The starting design is a 65-residue minibinder that lies with its first helix across a GCN5-related N-acetyltransferase from Cyanophyceae. Everything said here about structure and binding comes from computation, and none of it has been measured.

Target: MIKVNFKPATLSDRPLLVQLVQEYYEFDGHCFEPDIIHSLLTEILQQPACGSLWLIQLETLPIGYVFLSLSGYSLEYRGRDAFVDELYLRSDYRGQGIGRHTIEFLKQICAILGIKALHLEVERHNVHAQTFYRRVGFVDGDRYLMTQRIESGQ

Starting binder: RNLREARKAVDNVHYAIIRHEIYLYQLIKNGSPQKIKAETAQHIKELKALYAVLKAELDRLEGLQ

In silico complex, binder last:
């Protein structure tokens, strides 16, 4: 049995979280801007009612993180919903069922908090992640997610 | 004035307590080291003390409404 613990991240975990986000963004090809990430992580960690950062640990060894956003209401789903914003596992720990365990944990958190739906986005090219999320119970949406960035001073 | 900020503070600490109680439950169930269980239990105690202070201030501010 894999002994995975999901530790609520605190401000003392911020240097580790910056490192984990950097690893994920470099793996995934995203631009990593350390000052921006440090500032955003600080805001998130100070406002747990708006979102939950969890360290994924093998006993006490950090092996990844997951960010669950808690700020939404949905008239369609008749209550609050939540969004899996990021889920990252260090490469040595992939393919061992830990991702499934993480999704099962997040579903339990949603149930405790009375959240009615759990959402995520996955990149079109990331067929491996898409296959995984379908296997653990996510259903493809029948809609495009469309985004307009809102710039400062606009 | 500070009523919105007081509500936010109470909500944030309330969520922190829930999350740390869930973590402690996992640590106990998984037979994790006593040091981490004790540290987590102490942190929950501190959060509950902070919650009581913040809740009392929120109640005072709401009584002024």

At one end of the contact, binder N12 and Y15 meet the target helix bearing P48 and A49. Binder R19, H20 and Y23 gather around target P8, while I22 faces the nonpolar target residues F105, I109 and I112. Farther along, binder Q26 and N30 hydrogen-bond to the target backbone, and I36, on the second helix, touches target T60. Each round makes its swaps in the incumbent, the best design so far.

If N30T+I36F is introduced, the predicted verdict for binding is no change. Binder N30 hydrogen-bonds to target N5 and the V4 backbone, whereas the shorter threonine only grazes target K3 and N5. Binder F36 meets target T60 as isoleucine does. The N30 bonds appear dispensable, and the starting design remains the incumbent.

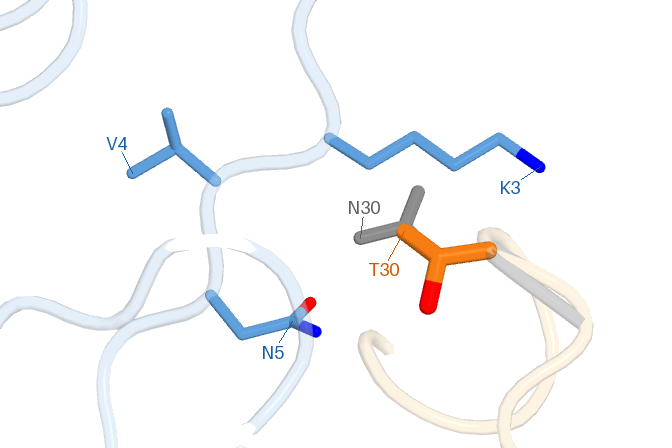
N30T beside target K3, V4 and N5, with the old side chain gray, the new one orange and target residues blue. Throughout, dashed lines are the polar contacts of just the one model drawn; the discussion ignores those that don't recur across predictions.

If the binder is given N12M+Q26I, it is predicted to bind far worse. Binder N12 rests against target Q47 and P48 and hydrogen-bonds to the A49 backbone, and binder Q26 bonds to the target F6 backbone. Neither nonpolar replacement can make such a bond. No reliable pose emerges, so the losses cannot be weighed separately.

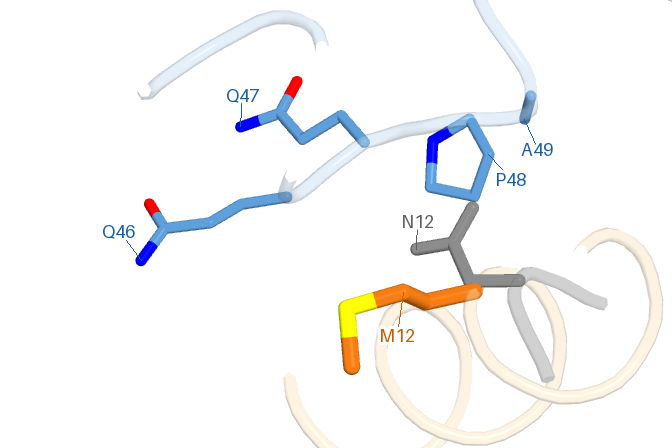
N12M near target Q46, Q47, P48 and A49.

N12M+L27R on the target: predicted severe impairment. Again the binder cannot be placed with confidence. Since binder L27 merely brushes target N5, suspicion falls on the shared swap, N12M, though the new arginine may also do harm.

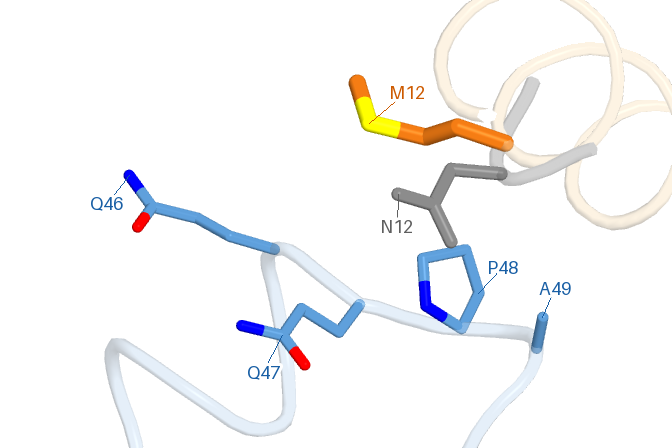
N12M with target residues Q46 through A49.

Relative to the incumbent, H20W+L50E is predicted to bind better. Binder H20 touches target P8, and the broader tryptophan covers P8 and reaches T10. Proline rings sit well against aromatic faces, which makes W20 the plausible source of the gain. Binder position 50, on the second helix, has no lasting target contact in either form, but an indirect effect is possible. Binder N30 loses its bond to the target V4 backbone. Both swaps are carried forward.

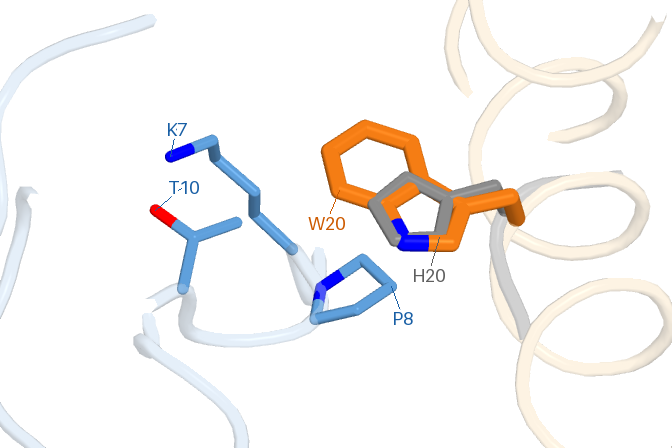
H20W beside target K7, P8 and T10.

Binding after Y15K+Y23A is predicted to be far weaker. Binder Y15 lies against target P48, A49 and L113 and hydrogen-bonds to R80, while binder Y23 covers target F6, K7 and P8. Removing both rings leaves no dependable pose. Lost nonpolar surface is a likely cause, and lysine may also be unwelcome near the positive target R80.

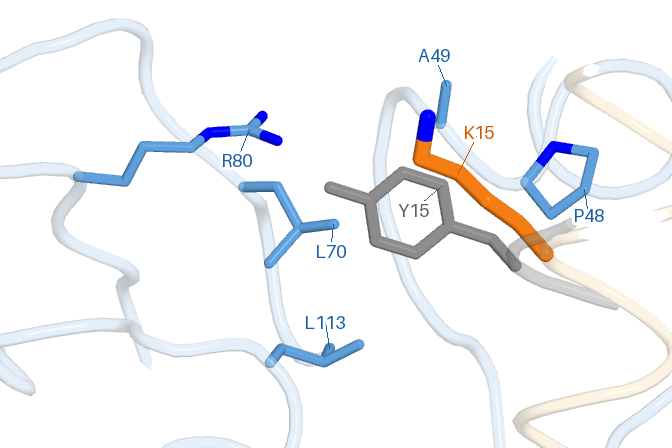
Y15K among target P48, A49, L70, R80 and L113.

If R19I+I22A is introduced, the computed verdict is improvement. Binder I19 keeps the arginine's contacts with target P8, S52 and W54 but gives up P48 and the bond to its backbone. Binder A22 retains target F105 and releases I109 and I112. Elsewhere, binder D11 gains target A49, binder I18 gains I112, and binder Q26 gains F105. Smaller side chains may let the helix settle more snugly, and isoleucine avoids burying a charge. The pair enters the incumbent, with credit undivided.

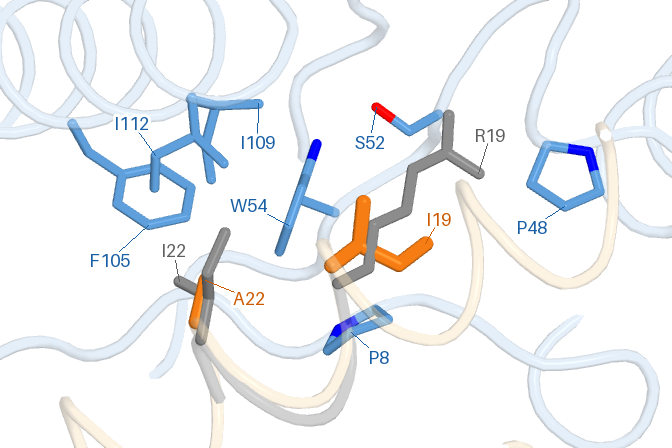
R19I+I22A with target P8, P48, S52, W54, F105, I109 and I112.

If the binder is given R1M+N12A, it is expected to bind worse. Binder position 1 makes no sustained target contact before or after. Alanine at 12 cannot make the asparagine's bond to target A49 and scarcely reaches P48. Binder K8 also loses a hydrogen bond to target Q47, and binder D11 leaves A49, suggesting that this end of the helix loosens.

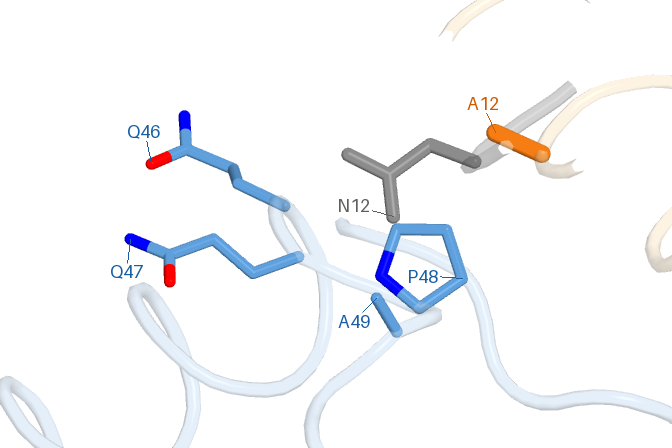
N12A near target Q46, Q47, P48 and A49.

D11E+W20N on the target: predicted impairment. The longer binder E11 stays against target A49 and forms a salt bridge with R80, and binder I36 leans on target T60. However, binder N20 abandons target T10 and only skims P8, and the bond from binder K8 to target Q47 disappears. An exposed salt bridge may be poor compensation for the lost ring.

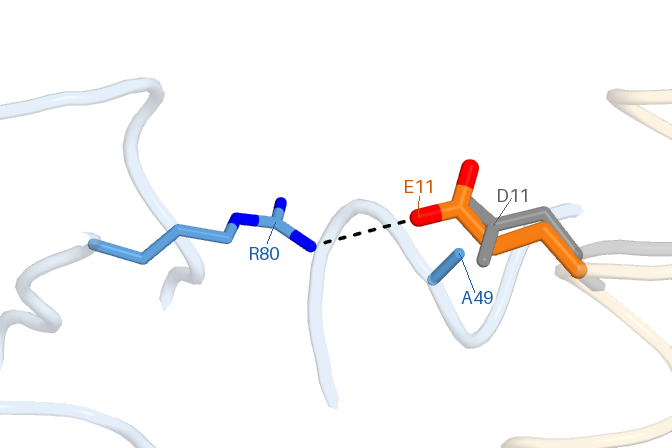
D11E beside target A49 and R80.

Relative to the incumbent, N12T+Y23F is predicted to bind far worse. Binder F23 preserves the contacts with target F6, K7 and P8 and adds N5. Binder T12, though polar, loses the bond to target A49 and hardly meets P48. Binder K8 and D11 lose their contacts, and binder Y15 trades its hydrogen bond with target R80 for one with S52. The disruption centers on position 12, where polarity alone seems insufficient.

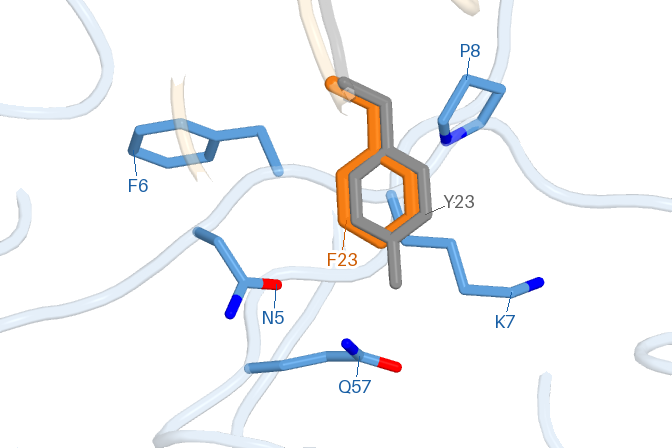
Y23F with target N5, F6, K7, P8 and Q57.

Binding after D11I+Y23M is expected to be much weaker. Binder I11 makes only glancing contact with target A49 and removes a negative charge near R80. Binder M23 keeps target K7 and P8 but loses F6. A flexible chain may cover this strand less well than a flat ring, although either swap could be responsible.

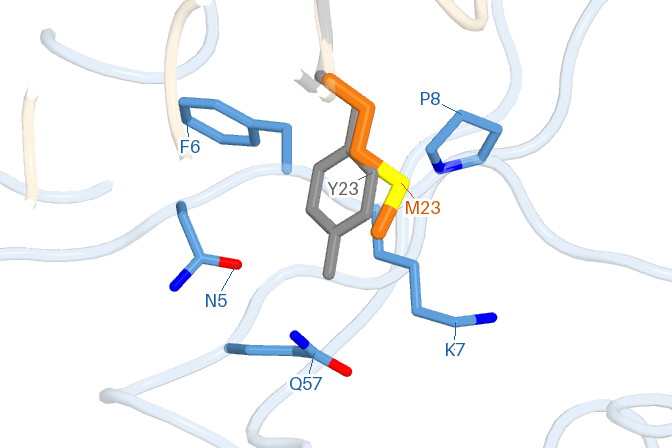
Y23M with target N5, F6, K7, P8 and Q57.

If N12A+A56E is introduced, the predicted verdict is impairment. Binder position 56 stays clear of the target, and A12 now makes no persistent contact. Binder K8 and D11 again let go of target Q47 and A49. The same losses alongside a different remote swap strengthen the case that N12A causes them.

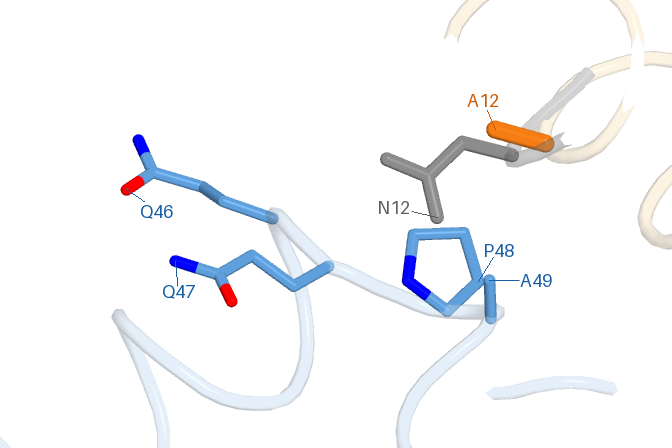
N12A with target residues Q46 through A49.

If the binder is given N12V+Q26W, it is predicted to bind worse. Binder V12 touches target Q46 and P48 without bonding to A49. Binder W26 loses target N5 and the F6 backbone bond, keeps touching F6 and F105, and adds I109 and a hydrogen bond to Q108. The pose shifts: binder I19 and A22 reach target L113, and A22 also reaches I112, while binder K8, D11 and Y15 lose target Q47, A49 and L70, respectively. The new surface apparently does not make up for the lost backbone bonds.

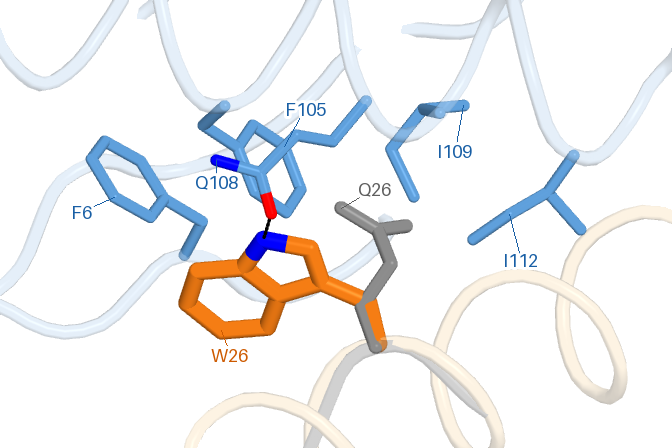
Q26W near target F6, F105, Q108, I109 and I112, with the old binder laid onto the new pose.

Y23W+I36T on the target: a predicted wash. Binder W23 covers the same strand as tyrosine and adds target N5, while binder position 36 gives up its faint touch on target T60. Binder D11 slips from target A49, and binder Q26 from F105. A larger ring at 23 seems tolerated, but the incumbent stays.

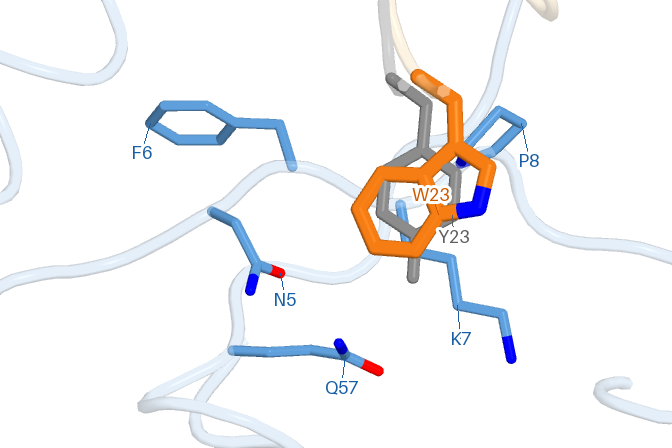
Y23W beside target N5, F6, K7, P8 and Q57.

Relative to the incumbent, D11E+Y23F is expected to bind about the same. Binder E11 again pairs with target R80, and binder F23 matches the tyrosine's contacts. Neither is kept. Unless their effects cancel, both are harmless, which points to W20N and N12T as the costly swaps in the earlier pairings.

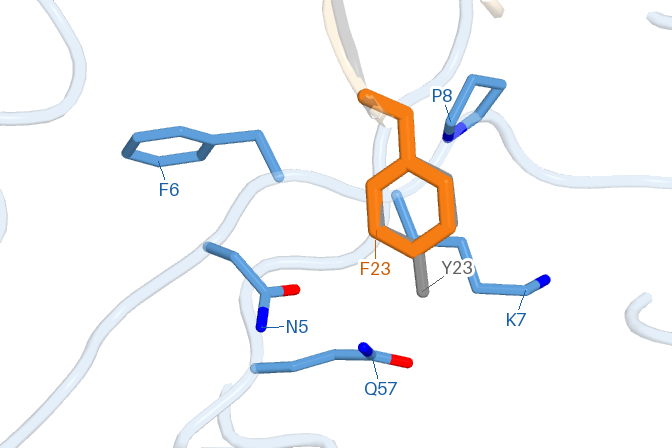
Y23F against target N5, F6, K7, P8 and Q57.

Binding after N12R+I18V is predicted to be far weaker. Binder V18 keeps the isoleucine's contacts with target I112 and L113. Binder R12 loses the bond to target A49 and just brushes P48, and binder K8 and D11 disengage. Arginine can donate hydrogen bonds, but it is presumably too long to make this one.

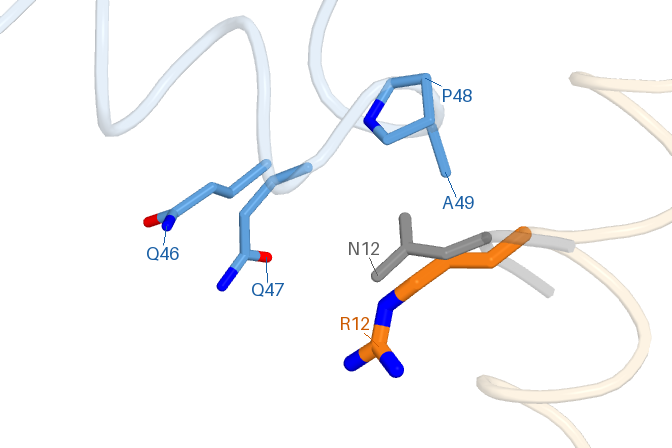
N12R near target Q46, Q47, P48 and A49.

If I18L+I19Y is introduced, the modelled verdict is improvement. Binder Y19 keeps target P8, S52 and W54, regains P48, and restores the backbone hydrogen bond that arginine once made. It thus combines isoleucine's nonpolar contact with arginine's reach, without a charge. Binder L18 holds target I112 but leaves L113, and binder K8 loses its bond to target Q47, which appears inessential. Tyrosine is the likelier contributor, though it is not tested alone, and both swaps join the incumbent.

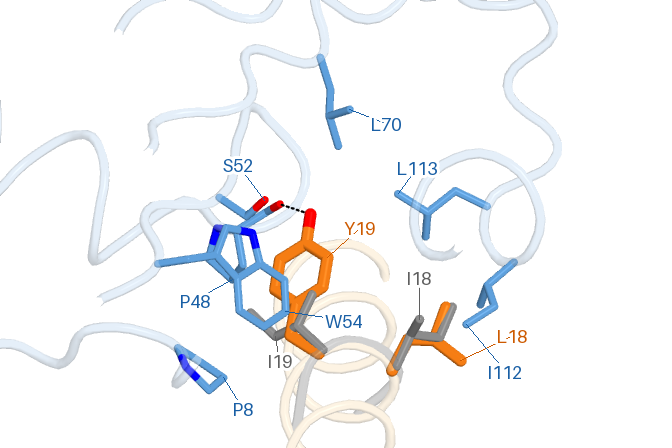
I18L+I19Y among target P8, P48, S52, W54, L70, I112 and L113.

If the binder is given N12V+W20Q, it is expected to bind far worse. Binder V12 keeps only target P48, binder Q20 loses target T10, and binder Y15 parts from target L70. Binder N30 recovers its bond to the target V4 backbone, seemingly a small return for giving up both the A49 bond and the tryptophan ring.

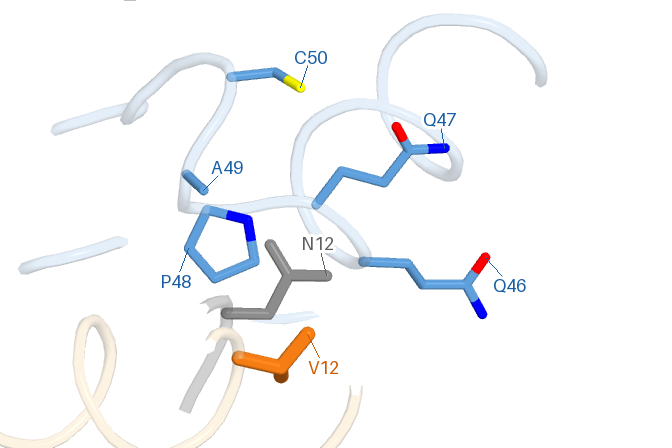
N12V beside target Q46, Q47, P48, A49 and C50.

The best design overall carries I18L+R19Y+H20W+I22A+L50E. It is predicted to bind far better than the start, with a confidently modelled interface.

Final binder: RNLREARKAVDNVHYAILYWEAYLYQLIKNGSPQKIKAETAQHIKELKAEYAVLKAELDRLEGLQ

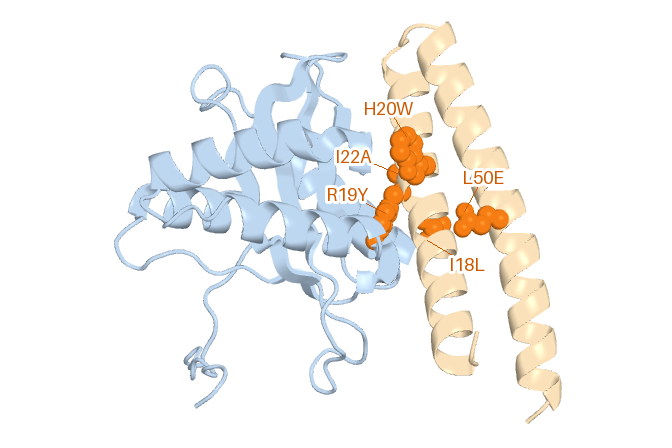
The whole final complex, with the target pale blue, the binder pale orange and side chains that differ from the start as orange spheres.

Against this target, the predictions favor a helix with aromatic side chains in the middle and hydrogen bonds to the target backbone at either end. Binder N12, bonded to target A49, has the strongest support, since every design replacing it is predicted to fare worse. Binder Q26, bonded to target F6, and binder Y15, spanning target P48, A49, L70, R80 and L113, look worth keeping, although each is only replaced alongside another interface residue.

Around target P8, the predictions favor tyrosine at binder position 19, tryptophan at 20, and an aromatic ring at 23, where tyrosine, phenylalanine and tryptophan all seem to serve. Leucine at binder 18, against target I112, and a small residue at 22 accompany the gains. The predictions disfavor replacing N12 or trading the rings for smaller or more flexible side chains, and they show no clear reward for a salt bridge to target R80 or for the changes tried at binder positions 30 and 36.